# Designing an antibody against a MerR regulator

The target is a DNA-binding transcriptional MerR regulator from Actinomycetes.

Target sequence: MLIGELSRRTGVSPRALRYYEEQGLLDVTRKANGYRTYSPDAATVVVRIRRLLDSGLNSDTIRKLLPCIHGDDPGVELCAEVDDLLRNEIRDIRAEIEELTRRHDALTQLLESSDAP

Starting antibody Fv, with heavy and light chains each numbered sequentially: VH: QVQLLQGGAGLLKPSETLSLTCAVYGGSLIGYIWSWIRQPPGKGLEWIGEIDYQGDTKYNPSLESRISISVDTSKNQVFLRVRFVTAADTAVYFCSGDNLTSPNLGESHIWGQGTMVTVSS VL: DIVMTQSPLSLPVTPGEPASISCRSSQSLLDSDGLLDLVWYLQKPGQAPHLLIYLASNRVSGVPGRFSGSGSGTDFTLKISRVEVEDVGVYYCMQTLQKPYTFGQGTKLEIK

The predicted pose of the binder on its target:
């Protein structure tokens, strides 16, 4: 399918689709006239890239993750490395949640102290 | 819904450095291309440059030697610096974001309110 | 740089009448995928620009149907079938084919 059809199916702009290609996230083939063509699976890949970016993952992590999700033959070592990357990201996010919770609790305590008779 | 709030200097002398901020509320910097556009009083629009959330920049060649665009993910902010300003840099400066994750192209373009910057002659 | 030229620069219109704005580029805006990389913005007084039309002819969600865009190669037109008082402002075309992105001079639409 051409970029216009992929854009319509996914709701992702052609600018965004070209950005995904630039980041190595989306495979594309060129016609003889230079137009980009995409496989039937491309719409699924685009929706997945969109969701992963929206979740806060960077392009480098997404690029390593996609082969493991697609069921292509990415190799056991690659998927194990991606699993470790995701576990580390979750651990870092968890630590950030704990820090933000401490800040929230501290500010809440200040407000409760100012309300004391 | 992501909103942009602009801040920074309003009145400058020639040769000073213009520093503008664009604070992002209701979302994160991730998945956007952030741009700066300016508009001299009573005149048209000029694209200054853009940055993605990873820090990769592209600049208008006419300004490239004097500008830098950067992001601070910890503050959820986008910045513009213009060095060695002159009266020709007097303009309203806009930040804008193009959301690469939006399912609707119309919702993917957001603009700040603009910041008037005046450089004395 | 691609030069964008708009005409007219000033467009007084009576409400209910049609309006037409022309935009010309110094080179073809047909990109490597066969898409026309031209957008139209409206800047209402005291506001930031907002996108009306993308890829020369597609209306952004929420833009009234009285707005339509057309064109090919280097010649583009924005039409308003029946102007309303809320349509007042400055209309800009912008090419998105190559950086730096460049704007037309603007067309000020006003009610006479």
């Amino acid at each position: 399918m051409l970029i216009g059809e992929l854009s319509r199916r996914t709701g992702v702009s052609p600018r965004a689709l070209r950005y995904y290609e630039e980041q190595g996230l989306l495979d594309v083939t060129r016609k003889a006239n230079g137009y980009r063509t995409y496989s039937p699976d491309a719409a699924t890949v685009v929706v997945r890239i969109r969701r992963l970016l929206d979740s806060g993952l960077n392009s480098d992590t997404i690029r390593k993750l996609l082969p493991c999700i697609h069921g292509d033959d990415p190799g056991v070592e690659l998927c194990a490395e991606v699993d470790d990357l995701l576990r580390n990201e979750i651990r870092d996010i968890r630590a950030e949640i704990e820090e933000l919770t401490r800040r929230h609790d501290a500010l809440t305590q200040l407000l409760e102290s100012s309300d004391a008779p | 819904q992501v909103q942009l709030l602009q801040g920074g200097a309003g009145l400058l002398k020639p040769s000073e450095t213009l520093s503008l901020t664009c604070a992002v509320y209701g979302g994160s910097l991730i998945g956007y291309i952030w741009s700066w556009i300016r508009q001299p009083p009573g005149k048209g629009l000029e694209w200054i440059g853009e940055i993605d959330y990873q820090g990769d920049t592209k600049y208008n060649p006419s300004l490239e030697s004097r500008i830098s665009i950067s992001v601070d993910t910890s503050k959820n902010q986008v910045f513009l610096r213009v060095r060695f300003v002159t009266a020709a840099d007097t303009a309203v400066y806009f930040c804008s974001g193009d959301n690469l994750t939006s399912p609707n192209l119309g919702e993917s373009h957001i603009w700040g309110q603009g910041t008037m910057v005046t450089v004395s002659s | 740089d691609i030069v964008m030229t708009q005409s007219p620069l000033s467009l007084p219109v009576t409400p209910g009448e049609p309006a037409s704005i022309s935009c010309r580029s110094s080179q073809s805006l047909l990109d490597s995928d066969g898409l026309l990389d031209l957008v139209w913005y409206l800047q209402k007084p005291g506001q930031a620009p907002h996108l009306l039309i993308y890829l020369a002819s597609n209306r952004v969600s929420g833009v009234p149907g009285r707005f339509s865009g057309s064109g090919s190669g280097t010649d583009f037109t924005l039409k308003i079938s029946r102007v309303e008082v809320e349509d007042v402002g400055v209309y800009y075309c912008m090419q998105t084919l190559q950086k730096p992105y460049t704007f037309g001079q603007g067309t000020k639409l006003e009610i006479k």

Every structure and binding effect described here comes from computation, not experiment.

## The arginine-rich surface

Does light D33E leave predicted binding better or worse than the baseline, the starting design?

Worse. Light Asp33 lies against target Ile3, forms salt bridges with target Arg18 and Arg36, and hydrogen-bonds to the latter's backbone. Glutamate keeps the charge, but its extra length may spoil this fit. The mutant cannot be placed reliably, so its contacts are unknown.

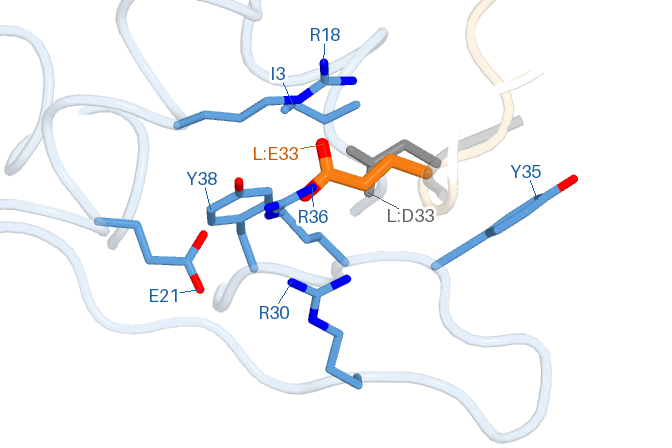
Light D33E, overlaid on the baseline pose near target Ile3, Arg18 and Arg36, with the old side chain gray, the new one orange and target residues blue. Throughout, dashed lines are the polar contacts of just the one model drawn; the text follows the consensus of the predictions, so the two can differ.

If I introduce heavy E50R+L100F+S102I, does predicted binding go down?

Yes, it drops. In the baseline, heavy Glu50 pairs with target Arg15, heavy Leu100 rests against target Ala16 and Tyr19, and heavy Ser102 only grazes the surface. An arginine facing target Arg15 could be repelled, but the mutant's binding mode is uncertain and no substitution can be blamed individually.

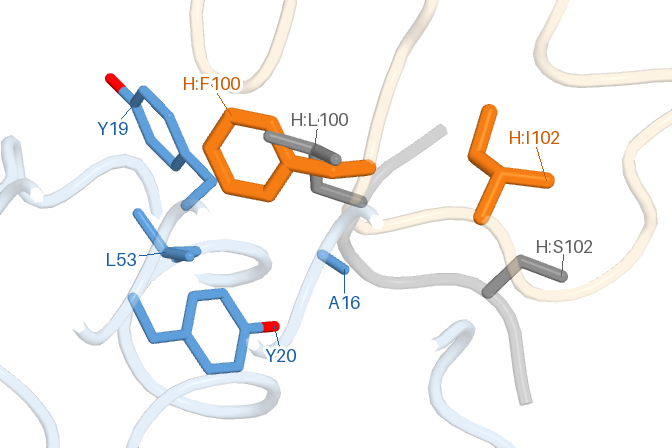
Heavy L100F and S102I, with target Ala16, Tyr19, Tyr20 and Leu53.

Is heavy D98Y predicted to be harmful or helpful?

Helpful, apparently, and this mutant becomes the baseline. Heavy Asp98 forms a salt bridge with target Arg15. Tyrosine gives that up but still lies against the arginine and adds a hydrogen bond to target Ser13. A broad ring with a polar tip seems to outweigh both the lost charge pair and a lost contact between light Leu35 and target Ile3.

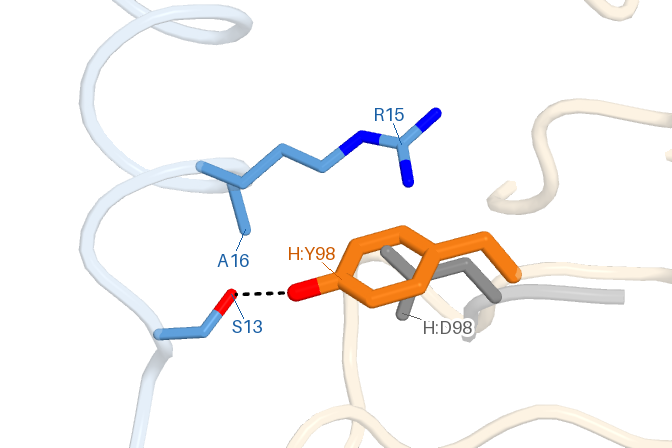
Heavy D98Y, with target Ser13, Arg15 and Ala16.

## The heavy loops around target Tyr19 and Arg15

Pick the word for the predicted binding of heavy D52N+Y53D+P103Y: stronger or weaker?

Stronger, and all three substitutions join the baseline. Heavy Asn52 keeps aspartate's hydrogen bond to target Tyr19. Heavy Asp53 loses tyrosine's contact with target Leu53 but retains the bonds to target Ser59 and adds one to Tyr19. Where proline only brushes the surface, heavy Tyr103 meets target Ser13 and bonds backbone to backbone with target Gly11. Heavy Ile30 also gains contact with target Leu57 and Asn58. The richer polar network may explain the gain, though the credit cannot be divided.

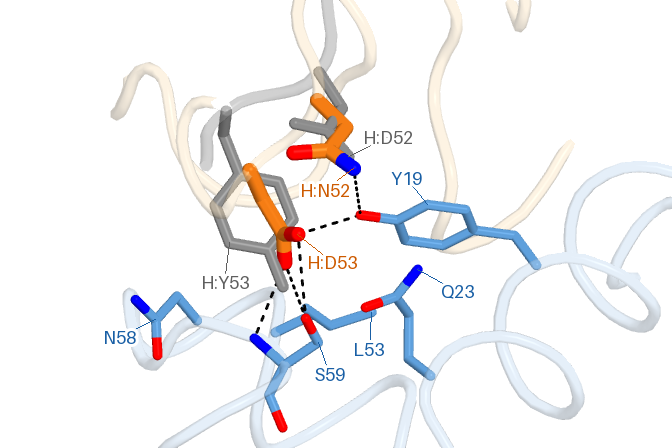
Heavy Y53D and D52N, with target Tyr19, Leu53, Asn58 and Ser59.

Is heavy N52S+Y98Q+T101E expected to bind better or worse than the baseline?

Far worse. The substitutions replace heavy Asn52 at target Tyr19, heavy Tyr98 at target Ser13 and Arg15, and heavy Thr101, which nestles among target Arg50, Leu53 and Asp54 and hydrogen-bonds to the last. Glutamate might repel that aspartate, but with no dependable structure for the mutant this remains a guess.

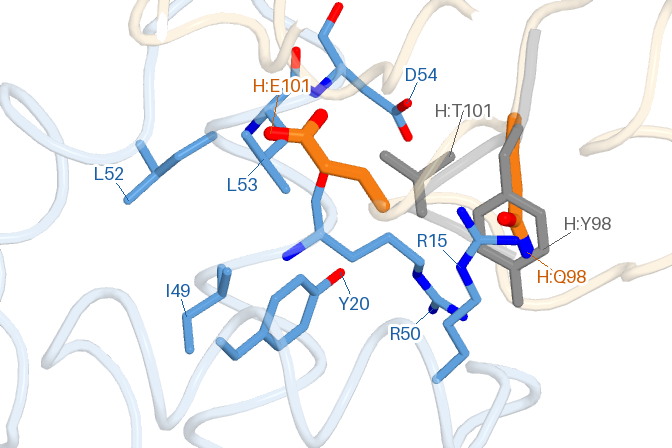
Heavy T101E and Y98Q, overlaid on the baseline pose with target Arg15, Arg50, Leu53 and Asp54.

So if I introduce heavy N52Y+Y98H+S102T, does computed binding go down?

Yes, it drops. Heavy His98 makes the same kinds of contact as tyrosine, and heavy Thr102 stays as peripheral as serine. Heavy Tyr52 touches target Tyr19 without asparagine's hydrogen bond. Nearby, heavy Gln54 trades its bond to target Ser59 for one to Tyr19, while heavy Ile30 and Ile33 lose contact with target Leu57 and Tyr19, respectively. Bulk at heavy 52 may disturb this patch, though that substitution is not tested alone.

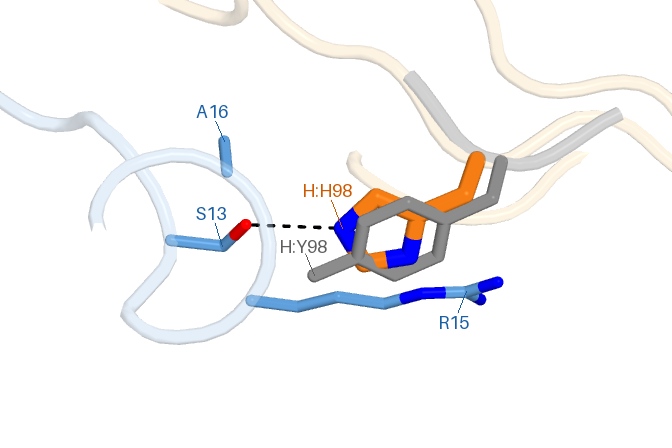
Heavy Y98H, with target Ser13, Arg15 and Ala16.

Is heavy D53V+Y98E with light L55F harmful or helpful in the prediction?

Very harmful, apparently. Valine cannot supply the side-chain hydrogen bonds that heavy Asp53 offers target Tyr19 and Ser59. The mutant also removes the heavy Tyr98 ring from target Arg15 and enlarges light Leu55, which sits against target Pro14. No trustworthy arrangement emerges to show which change matters.

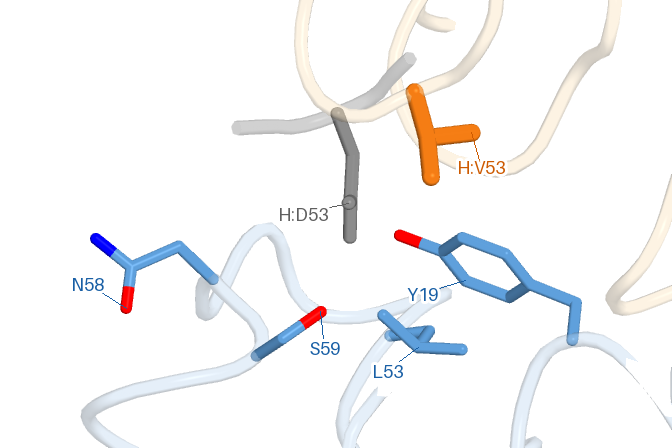
Heavy D53V, with target Tyr19, Leu53, Asn58 and Ser59.

Which word fits the modelled binding of heavy I33T: stronger or weaker?

Much weaker. Heavy Ile33 leans on target Tyr19, whereas the smaller, more polar threonine finds no lasting partner. Heavy Asp53 also loses contact with target Asn58, and heavy Gln54 its hydrogen bond to target Gln23. The isoleucine probably both covers the aromatic ring and supports the neighbouring loop.

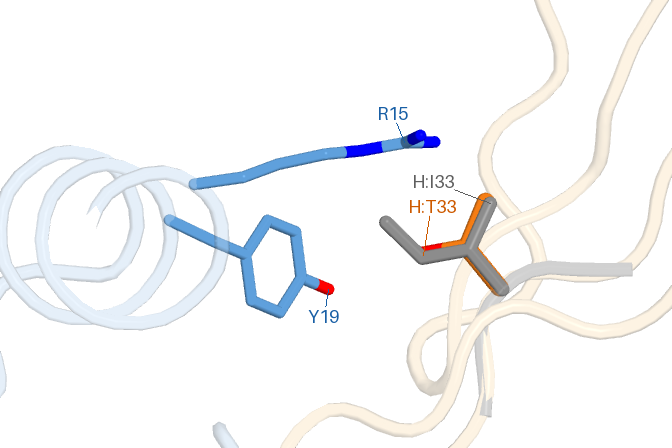
Heavy I33T, with target Arg15 and Tyr19.

Does heavy Y98I leave predicted binding better or worse than the baseline?

Worse. Isoleucine keeps neither tyrosine's hydrogen bond to target Ser13 nor its contact with Arg15, and a new bond from light Ser32 to target Arg30 does not appear to compensate. Hydrophobicity alone seems insufficient at heavy 98.

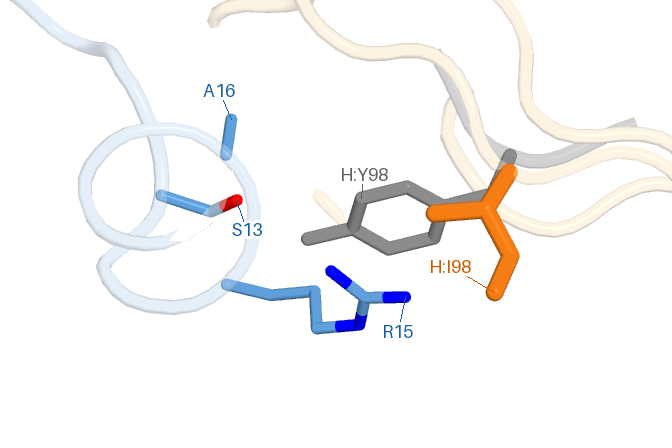
Heavy Y98I, with target Ser13, Arg15 and Ala16.

## The edge at target Ser59 and Asp60

If I introduce heavy Q54N, is binding expected to go down?

No, it goes up, and the substitution joins the baseline. Heavy Gln54 hydrogen-bonds to target Gln23 and Ser59 and touches Asp60. Asparagine keeps the bond to target Gln23 and bonds to Asp60 and to the backbone of both Ser59 and Asp60. The shorter side chain seems to position its amide better against this helix end. Heavy Tyr103 also gains contact with target Arg50.

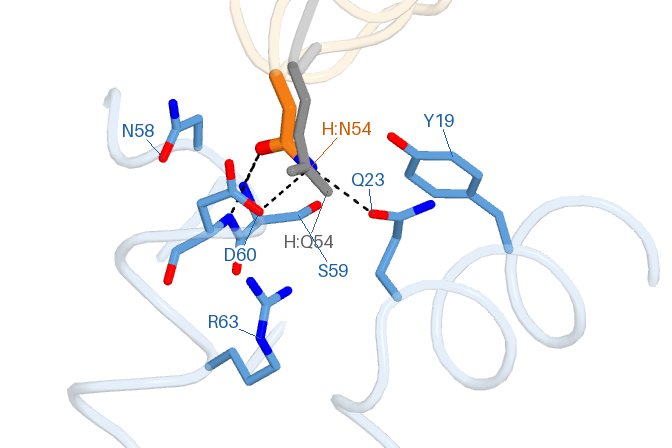
Heavy Q54N, with target Gln23, Ser59 and Asp60.

## Both chains around target Arg15 and Arg18

Is light D37E predicted to be harmful or helpful?

Neither, apparently, so the baseline stays. Either acid forms a salt bridge with target Arg18, suggesting some tolerance of length here. A salt bridge gained between heavy Glu50 and target Arg15 brings no clear benefit.

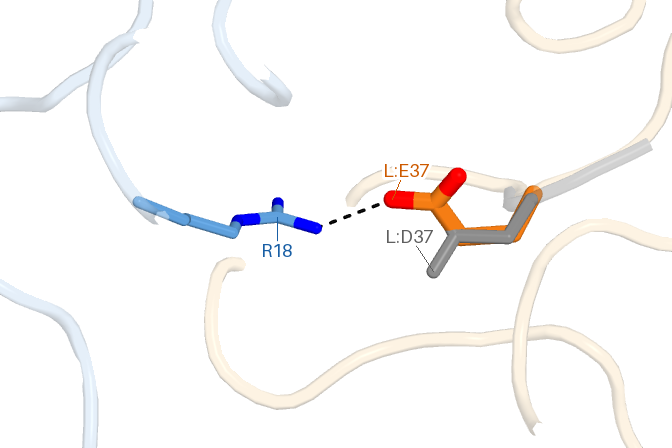
Light D37E, with target Arg18.

Pick the word for the computed binding of heavy E50T+L100Q with light G34E: stronger or weaker?

Much weaker. In the baseline, heavy Glu50 and light Gly34 only skim target Arg15 and Tyr35, respectively. Heavy Leu100 sits against target Ala16 and Tyr19, with its backbone bonded to target Tyr20. A polar glutamine may suit that site poorly, or replacing glycine may strain the light loop. The mutant's placement is too uncertain to tell.

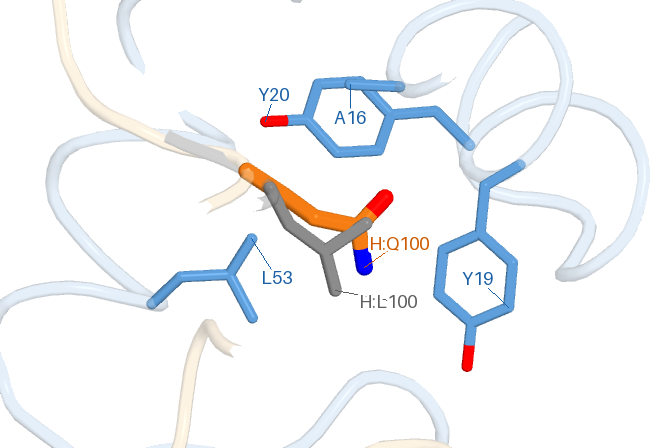
Heavy L100Q, with target Ala16, Tyr19, Tyr20 and Leu53.

Is light Y101F expected to bind better or worse than the baseline?

Neither; it looks about equal, and tyrosine is retained. Both rings make only glancing contact with target Arg15, so the hydroxyl seems to contribute little in this setting.

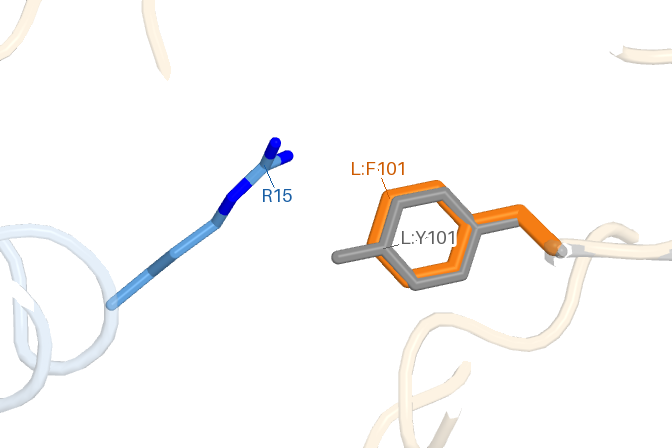
Light Y101F, with target Arg15.

So if I introduce heavy Y98E with light D37E+T96Q, does predicted binding go down?

No, it holds steady, and the baseline is unchanged. Heavy Glu98 exchanges tyrosine's bond to target Ser13 for a salt bridge with Arg15. Light Glu37 bridges to target Arg15 as well as Arg18. Light Gln96, unlike threonine, also engages target Arg15, and light Tyr101 hydrogen-bonds to it. These gains may just offset the losses, which include heavy Tyr103's contact with target Arg50.

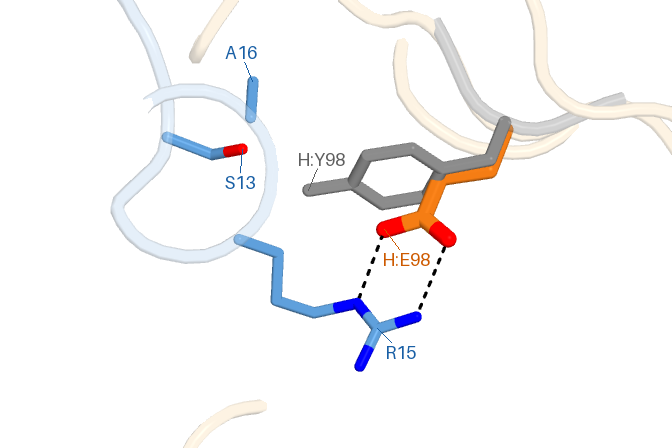
Heavy Y98E, with target Ser13, Arg15 and Ala16.

Is heavy Y98E+S108E with light T96Q harmful or helpful to modelled binding?

Neither, apparently, and it is not adopted. Heavy Glu98 again swaps the bond to target Ser13 for a salt bridge with Arg15, which light Gln96 and Tyr101 also reach. Heavy 108 has no persistent partner as serine or glutamate, and heavy Leu100 loses contact with target Ala16. Gains and losses seem to cancel.

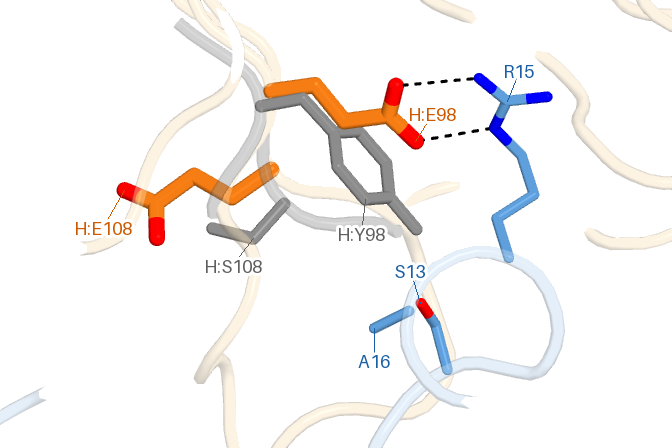
Heavy Y98E and S108E, with target Ser13, Arg15 and Ala16.

## The whole interface

The best design carries heavy D52N+Y53D+Q54N+D98Y+P103Y and an unchanged light chain. It is predicted to bind far better than the start, with moderate confidence in the modelled interface.

Final sequence: VH: QVQLLQGGAGLLKPSETLSLTCAVYGGSLIGYIWSWIRQPPGKGLEWIGEINDNGDTKYNPSLESRISISVDTSKNQVFLRVRFVTAADTAVYFCSGYNLTSYNLGESHIWGQGTMVTVSS VL: DIVMTQSPLSLPVTPGEPASISCRSSQSLLDSDGLLDLVWYLQKPGQAPHLLIYLASNRVSGVPGRFSGSGSGTDFTLKISRVEVEDVGVYYCMQTLQKPYTFGQGTKLEIK

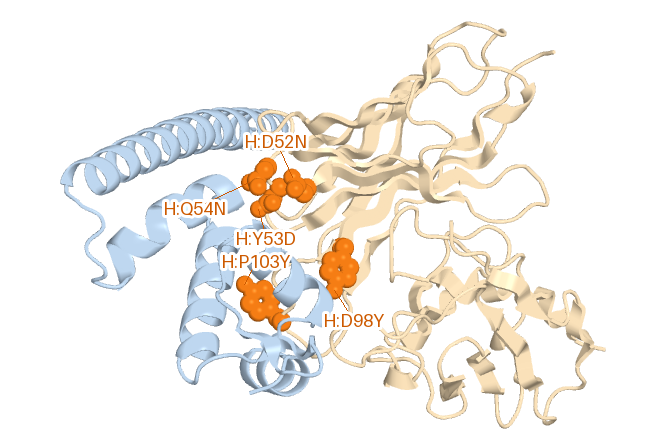
The final complex, with the target pale blue, the antibody pale orange and side chains that differ from the start as orange spheres.

Around target Tyr19, the predictions favor hydrophobic support from heavy Ile33 and probably Leu100. Beside these, they favor short hydrogen-bonding side chains, heavy Asn52, Asp53 and Asn54, spanning target Tyr19, Gln23, Ser59 and Asp60. At heavy 98 they favor tyrosine, which engages target Ser13 and Arg15, though glutamate does about as well in mutants that also carry light Gln96. Light Asp31, Asp33 and Asp37 supply the acids facing target Arg18 and Arg36, while heavy Thr101 and Tyr103 meet target Arg50.

The clearest things to avoid are threonine at heavy 33, isoleucine at heavy 98 and a longer acid at light 33. The predictions also discourage bulk at heavy 52, valine at heavy 53 and replacing heavy Leu100 or Thr101, but those warnings rest only on combined substitutions.